Designing a minibinder for a nucleoside 2-deoxyribosyltransferase

The target is nucleoside 2-deoxyribosyltransferase from Betaproteobacteria.

Target sequence: MKRIYLAGPDVFFSDATERAKLHKQLVRDFGFKPLHPVDQEEIEASAIYHHNIRLLDQADAVLANITPFRGAEIDTGTAFEIGYAVAQGLPVFTYRSTADTVLDTVREHYSPVVLDPASQIWRDRNGALIEDFGLPSNLMVAISTEFVHGSFTDALIAAQDYFKAIG

Starting binder: SSSDGAGSGESIEGLEARIAELEAELAELAAEARELEAKVGNDEEIFEQLHELIKVIVEFLAVLWEVKEALARAKAQ

Predicted complex (target, then binder):
Amino acid sequence: MKRIYLAGPDVFFSDATERAKLHKQLVRDFGFKPLHPVDQEEIEASAIYHHNIRLLDQADAVLANITPFRGAEIDTGTAFEIGYAVAQGLPVFTYRSTADTVLDTVREHYSPVVLDPASQIWRDRNGALIEDFGLPSNLMVAISTEFVHGSFTDALIAAQDYFKAIG
Amino acid sequence: SSSDGAGSGESIEGLEARIAELEAELAELAAEARELEAKVGNDEEIFEQLHELIKVIVEFLAVLWEVKEALARAKAQ
């Protein structure tokens, strides 16, 4: 039975308990075992960190919600967990419900964005360069993972296809 | 032996057509699942609908994989 670590900002949402219940059930319906960070009693930061790392060490794959959180970026904890999983050689299926690029996302959260006519570089309202590779996230995440434009279910379908293919 | 249209008698062309049909059905089911996921909240009835739909999706995936394996075997002949 393949073990799937569930990463994302979902644990911070007001409906986190309901989302966790749903996602764990969907993982089980696909015949996988869910490894969910909310399935622990720890309240101390160091203990929570080590618990989550132990779950990642047991995982066969990661599903990661890369929907922008508290701005235009991926949840920082999720990005860390993705990097950890990639370094372990695990397949990572990132998912997001829109086809927005980094530029689209920055424009949505930090208007105005400006195209510098001399350099053809996009910059945000503070003058910082905006990545313009047509990718759904920062290139370090987008290149190292398998992006799924869709929902949690679409990411599970992708994981199922992956495990059947290597199987 | 199997009945008419069952099993190993299918052509490569027939298996490819069956895969395309299953993939089209799966895409529609996945779209329905996305809609239910977006509105489930703590609505128990929608939660149950989504759970039942996922069972159907998993069954379709199992069949799709079997047909893909049959196609691979047919092409290896």
């Amino acid at each position: 039975m393949k073990r799937i670590y569930l990463a994302g900002p979902d644990v911070f949402f007001s409906d986190a308990t309901e989302r966790a219940k749903l996602h764990k059930q969907l993982v089980r319906d696909f015949g996988f075992k869910p490894l969910h960070p909310v399935d622990q009693e720890e309240i101390e930061a160091s203990a929570i960190y080590h618990h989550n790392i132990r779950l990642l060490d047991q995982a066969d794959a990661v599903l990661a919600n890369i929907t922008p959180f508290r701005g235009a970026e991926i949840d920082t904890g999720t990005a860390f967990e993705i990097g950890y999983a990639v370094a372990q050689g695990l397949p990572v299926f990132t998912y997001r419900s829109t086809a927005d690029t980094v530029l689209d996302t920055v424009r949505e959260h930090y208007s105005p964005v400006v195209l510098d006519p001399a350099s053809q570089i996009w910059r945000d309202r503070n003058g910082a360069l905006i990545e313009d590779f047509g990718l759904p996230s920062n290139l370090m995440v987008a290149i190292s993972t398998e992006f799924v434009h869709g929902s949690f279910t679409d990411a599970l379908i992708a994981a199922q296809d992956y495990f059947k293919a290597i199987g | 032996s199997s009945s008419d249209g069952a099993g190993s008698g299918e052509s490569i062309e027939g298996l490819e057509a069956r895969i395309a049909e299953l993939e089209a059905e799966l895409a529609e089911l996945a779209a329905e699942a996305r809609e239910l996921e977006a509105k489930v909240g703590n609505d128990e009835e929608i939660f149950e609908q989504l759970h039942e739909l996922i069972k159907v999706i998993v069954e379709f995936l199992a069949v799709l994989w079997e047909v893909k394996e049959a196609l691979a075997r047919a092409k290896a002949q």

Every structure and outcome here is a computed prediction about the binding interface, not a measurement.

1. Problem: How does the starting binder fare with lysine in place of Glu37 and isoleucine in place of Glu44? Solution: It becomes a far poorer predicted binder, so the start remains the working design. Glu37 hydrogen-bonds to target Ser151 and Thr153 and the backbone of Phe152 and Thr153. Lysine cannot accept such bonds, a plausible cause, though the variant cannot be placed reliably.

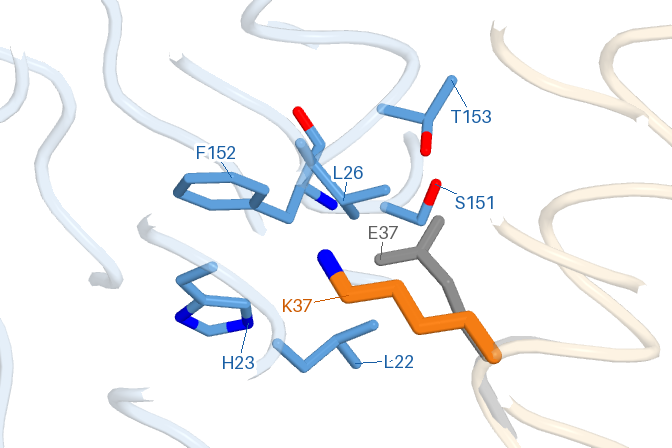
Lysine (orange) in place of Glu37 (gray), overlaid on the earlier pose, near target Ser151, Phe152 and Thr153 (blue). Only one of the repeated predictions is pictured each time, with dashes for its possible hydrogen bonds; the description keeps to bonds found in a majority of the models.

2. Problem: What about arginine in place of Asn42 and threonine in place of Trp65? Solution: This variant is a poorer predicted binder. Arg42 adds a salt bridge to target Glu18, but Thr65 reaches only target Lys164, where tryptophan also covers Ala165. Losing the broad ring probably outweighs the new charge pair.

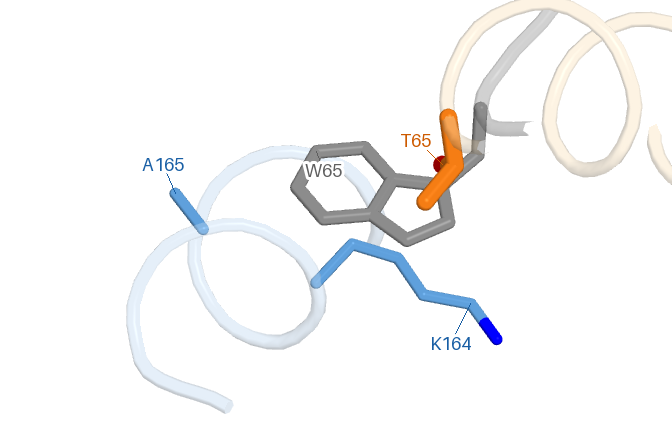
Threonine in place of Trp65, beside target Lys164 and Ala165.

3. Problem: What does methionine in place of both Glu37 and Phe47 do? Solution: It gives a far poorer predicted binder. Met37 trades the hydrogen bonds for packing against target Leu22, Leu26 and Thr153, while Met47 keeps target Leu22 but loses Lys21 and Gln25. Nonpolar contact apparently cannot substitute for the glutamate's bonds.

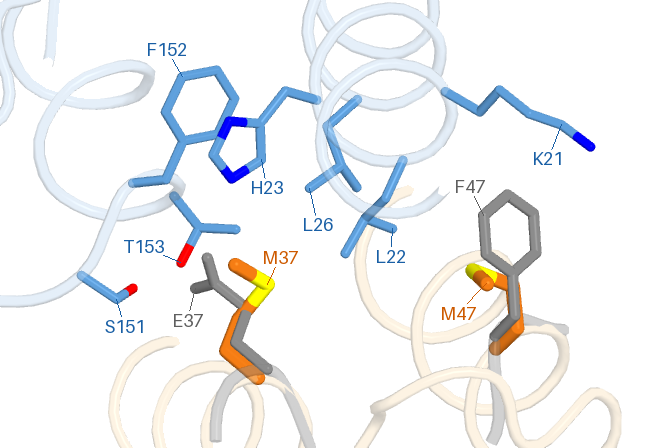
Methionine in place of Glu37 and Phe47, near target Leu22, Leu26 and Thr153.

4. Problem: How do alanine in place of Glu44 and isoleucine in place of Phe47 fare? Solution: The result is a poorer predicted binder. Ala44 loses a faint contact with target Lys21. Phenylalanine spans target Lys21, Leu22 and Gln25, whereas the shorter isoleucine only grazes Leu22, which may explain the decline.

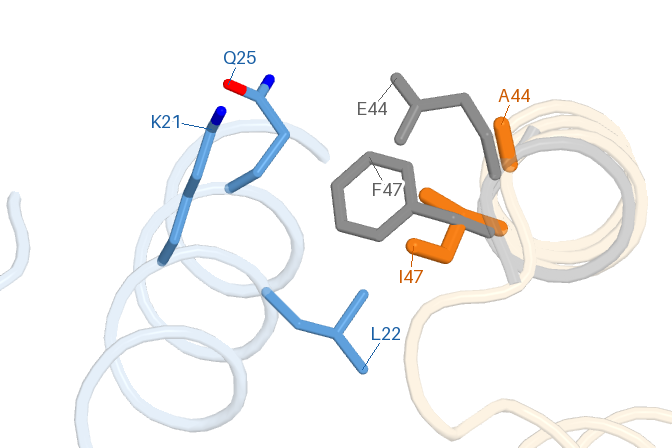
Isoleucine in place of Phe47 and alanine in place of Glu44, facing target Lys21, Leu22 and Gln25.

5. Problem: What follows from methionine in place of Phe47 and alanine in place of Ile54? Solution: A better predicted binder emerges and becomes the working design. Met47 holds target Lys21 and Leu22. Ala54 keeps target Asp29 but gives up Leu26, Phe30 and Thr153, while binder Ile57 gains target Phe30. Less bulk may let the helix settle, though neither replacement can be credited alone.

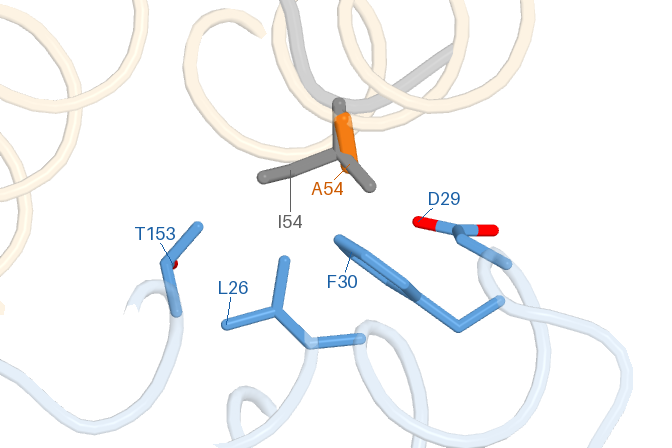
Alanine in place of Ile54, among target Leu26, Asp29, Phe30 and Thr153.

6. Problem: What happens with leucine in place of both Ala30 and Gly41? Solution: The variant is a far poorer predicted binder. The original residues hardly reach the target; Leu30 meets target Ile157, and Leu41 meets target Glu18, Arg19 and Leu22. However, binder Ala33, Arg34 and Ile57 lose packing, suggesting that the bulk shifts the fit.

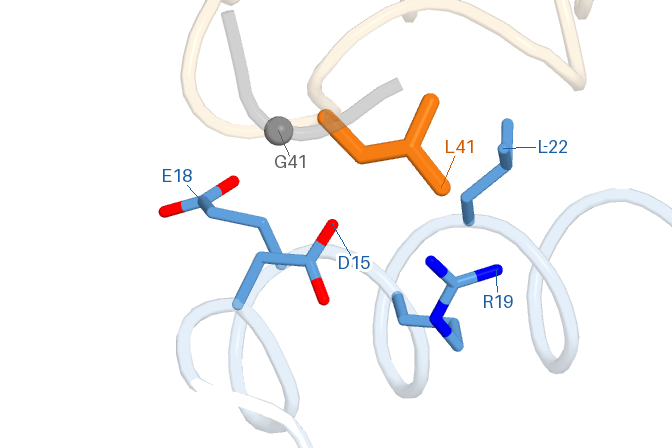
Leucine in place of Gly41, near target Glu18, Arg19 and Leu22.

7. Problem: What about methionine in place of Arg34 and isoleucine in place of Met47? Solution: Predicted binding is about the same, and neither is kept. The salt bridge to target Asp154 and packing against target Lys21 disappear, while binder Leu61 gains target Phe30. The lost contacts seem dispensable or compensated.

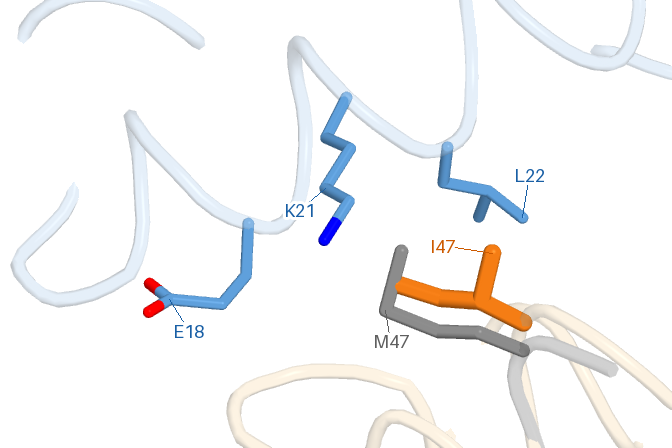
Isoleucine in place of Met47, beside target Glu18, Lys21 and Leu22.

8. Problem: How do isoleucine in place of Glu37 and phenylalanine in place of Trp65 fare? Solution: They make a far poorer predicted binder, with no dependable placement. Isoleucine cannot reproduce Glu37's hydrogen bonds, and phenylalanine lacks the ring nitrogen through which Trp65 can bond to target Asp161. Either loss could contribute.

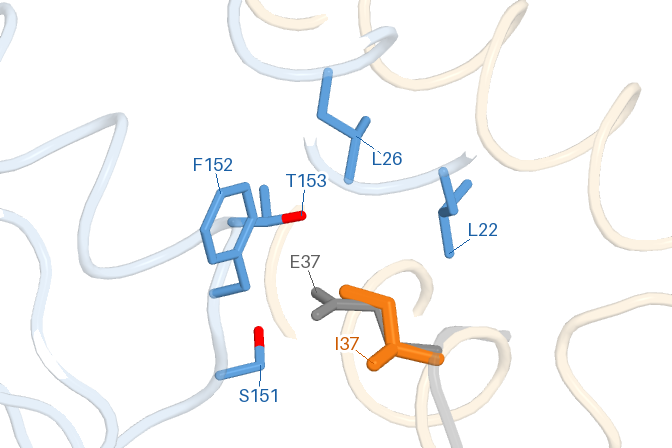
Isoleucine in place of Glu37, overlaid on the earlier pose, near target Ser151, Phe152 and Thr153.

9. Problem: What do glycine in place of Asn42 and alanine in place of Val58 do? Solution: This variant is a better predicted binder, and both replacements carry forward. Gly42 brushes target Glu18, and Ala58 touches target Phe30 more lightly than valine. Binder Lys55 and Leu61 gain target Asp29 and Phe30 respectively, although binder Leu50 loses target Leu26. A smaller side chain may again let its neighbors approach.

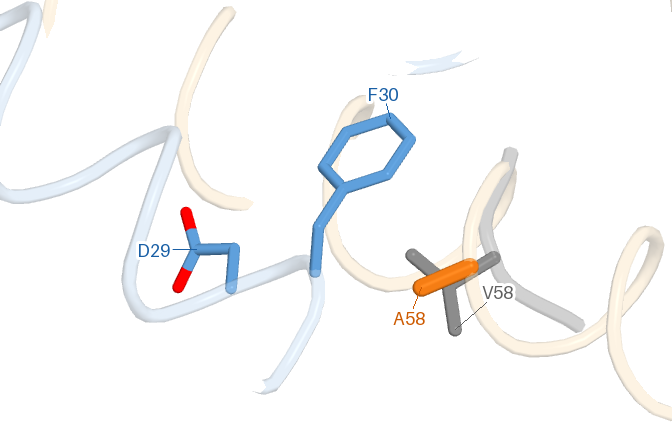
Alanine in place of Val58, beside target Asp29 and Phe30.

10. Problem: What comes of asparagine in place of Gly42 and glutamine in place of Met47? Solution: It is a comparable predicted binder, so the working design stands. Asn42 skims target Asp15 and Glu18. Gln47 only grazes target Leu22, where methionine rests against Lys21 and Leu22, so that packing appears nonessential here.

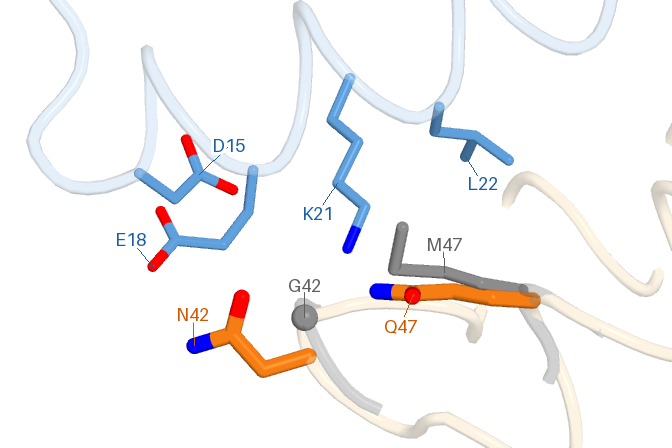
Glutamine in place of Met47 and asparagine in place of Gly42, near target Glu18, Lys21 and Leu22.

11. Problem: What about valine in place of Ala30 and glycine in place of Ile57? Solution: A far poorer predicted binder results, its position on the target uncertain. Glycine removes the side chain covering target Phe30 and Ile157 and tends to destabilize helices. Valine might also crowd target Asp154 and Ile157.

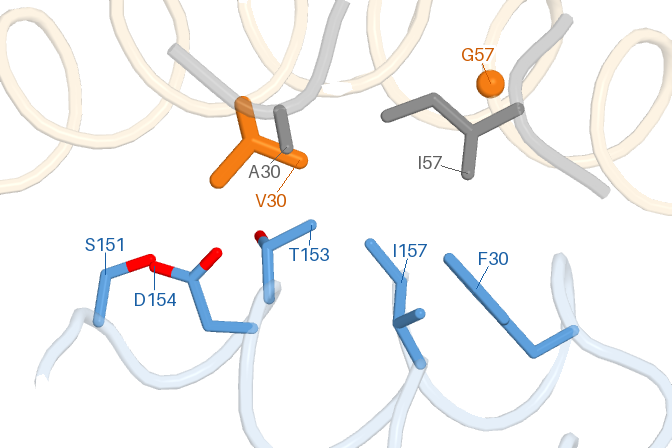
Valine in place of Ala30 and glycine in place of Ile57, near target Phe30, Asp154 and Ile157.

12. Problem: What happens with proline in place of Glu37 and glutamine in place of Leu61? Solution: The variant is a far poorer predicted binder and cannot be placed reliably. Proline removes the glutamate's hydrogen bonds and may kink the helix. Polar glutamine probably suits Leu61's patch of target Phe30, Ile157 and Gln160 less well.

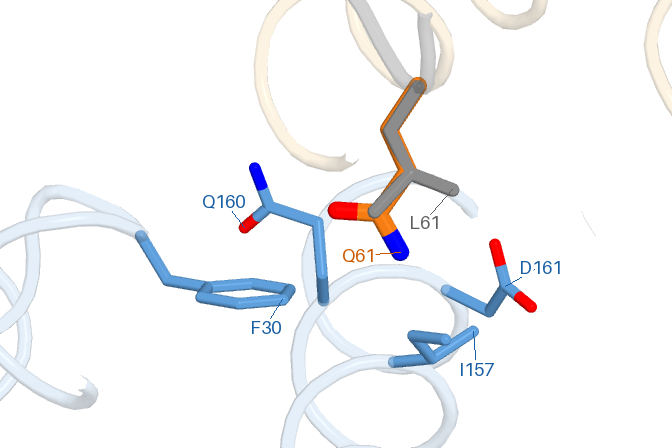
Glutamine in place of Leu61, overlaid on the earlier pose, near target Phe30, Ile157 and Gln160.

13. Problem: How do valine in place of Ala24 and aspartate in place of Ala62 fare? Solution: Together they give a better predicted binder, which becomes the working design. Neither alanine contacts the target steadily, nor does Val24. Asp62 forms a salt bridge with the positively charged target Lys164, a plausible benefit, though Val24 could contribute indirectly.

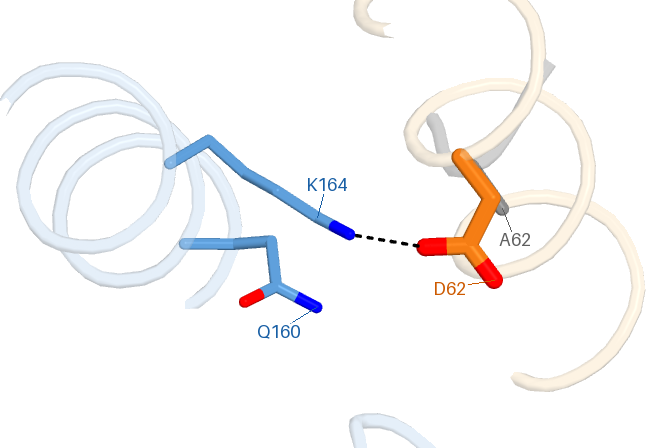
Aspartate in place of Ala62, near target Gln160 and Lys164.

14. Problem: What do phenylalanine in place of His51 and serine in place of Ala54 do? Solution: Predicted binding hardly changes, and neither is adopted. Phe51 loses histidine's hydrogen bond to target Asp29 but lies against target Leu22, Gln25 and Leu26. Ser54 supplies its own bond to Asp29, possibly balancing the exchange.

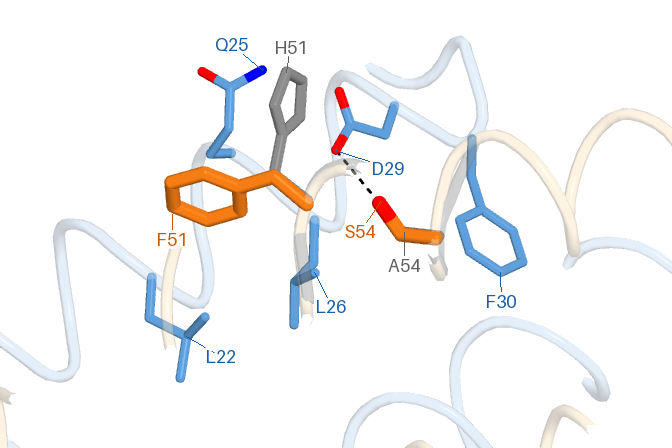
Phenylalanine in place of His51 and serine in place of Ala54, near target Gln25, Leu26 and Asp29.

15. Problem: What follows from arginine in place of His51 and tyrosine in place of Trp65? Solution: This is a far poorer predicted binder. His51 and Trp65 hydrogen-bond to target Asp29 and Asp161 respectively. Disturbing both may be too costly, but the modelled complex is too uncertain to show new contacts.

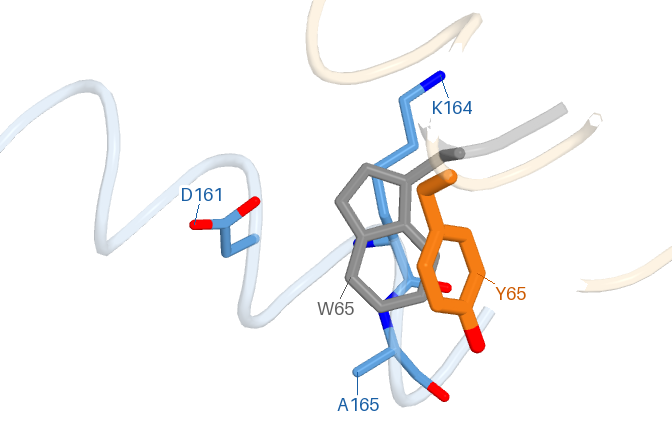
Tyrosine in place of Trp65, overlaid on the earlier pose, near target Asp161, Lys164 and Ala165.

16. Problem: What about tyrosine in place of Trp65 with glutamate in place of Gly14? Solution: The pair makes a poorer predicted binder. Position 14 has no steady target contact either way. Tyr65 rests on target Lys164 and bonds to its backbone but loses Asp161 and Ala165, suggesting that the larger tryptophan fits better.

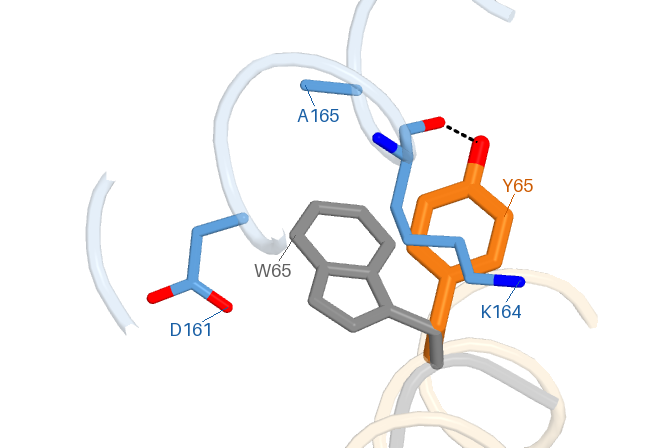
Tyrosine in place of Trp65, beside target Asp161, Lys164 and Ala165.

17. Problem: How do serine in place of Ala33 and arginine in place of His51 fare? Solution: They yield a far poorer predicted binder. Ser33 adds a hydrogen bond to target Thr153, but Arg51 keeps only target Gln25, losing Asp29 despite their opposite charges. Binder Glu44 and Met47 lose target Lys21, and binder Arg34 loses target Ser151, suggesting a wider shift.

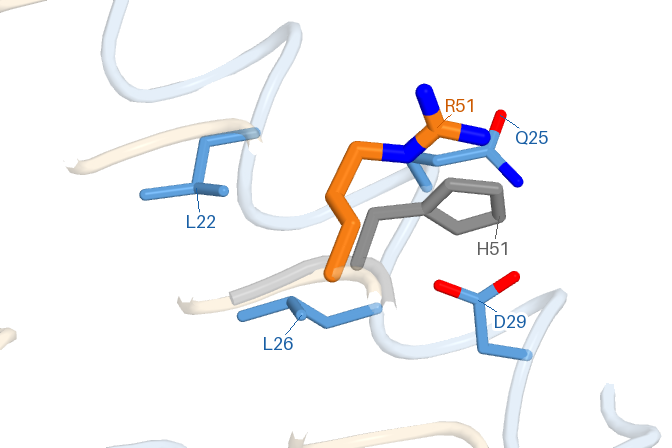
Arginine in place of His51, near target Gln25 and Asp29.

The best design overall is variant 13, a far better predicted binder than the start, with a confidently modelled interface. It carries Val24, Gly42, Met47, Ala54, Ala58 and Asp62.

Final binder: SSSDGAGSGESIEGLEARIAELEVELAELAAEARELEAKVGGDEEIMEQLHELAKVIAEFLDVLWEVKEALARAKAQ

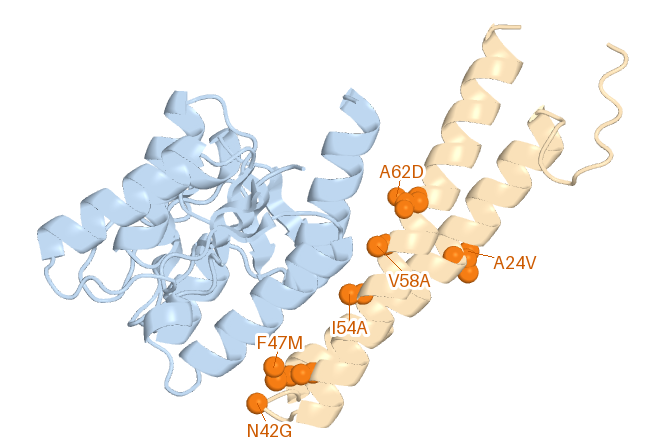
The final complex, with the target pale blue, the binder pale orange and side chains that differ from the start as orange spheres.

The predictions favor a binder with glutamate at 37, bonding to target residues 151 to 153, and tryptophan at 65, covering target Asp161, Lys164 and Ala165. Every variant replacing either fares worse, although replacements always come in pairs. They also favor nonpolar Ile57 and Leu61 over target Phe30 and Ile157, small side chains at binder positions 54 and 58, a hydrogen bond to target Asp29 such as His51 provides, and aspartate at 62 opposite target Lys164. Binder position 47 is more tolerant, at least once 54 is small.

The predictions weigh against arginine at binder position 51, added bulk at 30 and 41, glycine at 57 and glutamine at 61, and more generally against gaining new contacts at the cost of the surrounding fit.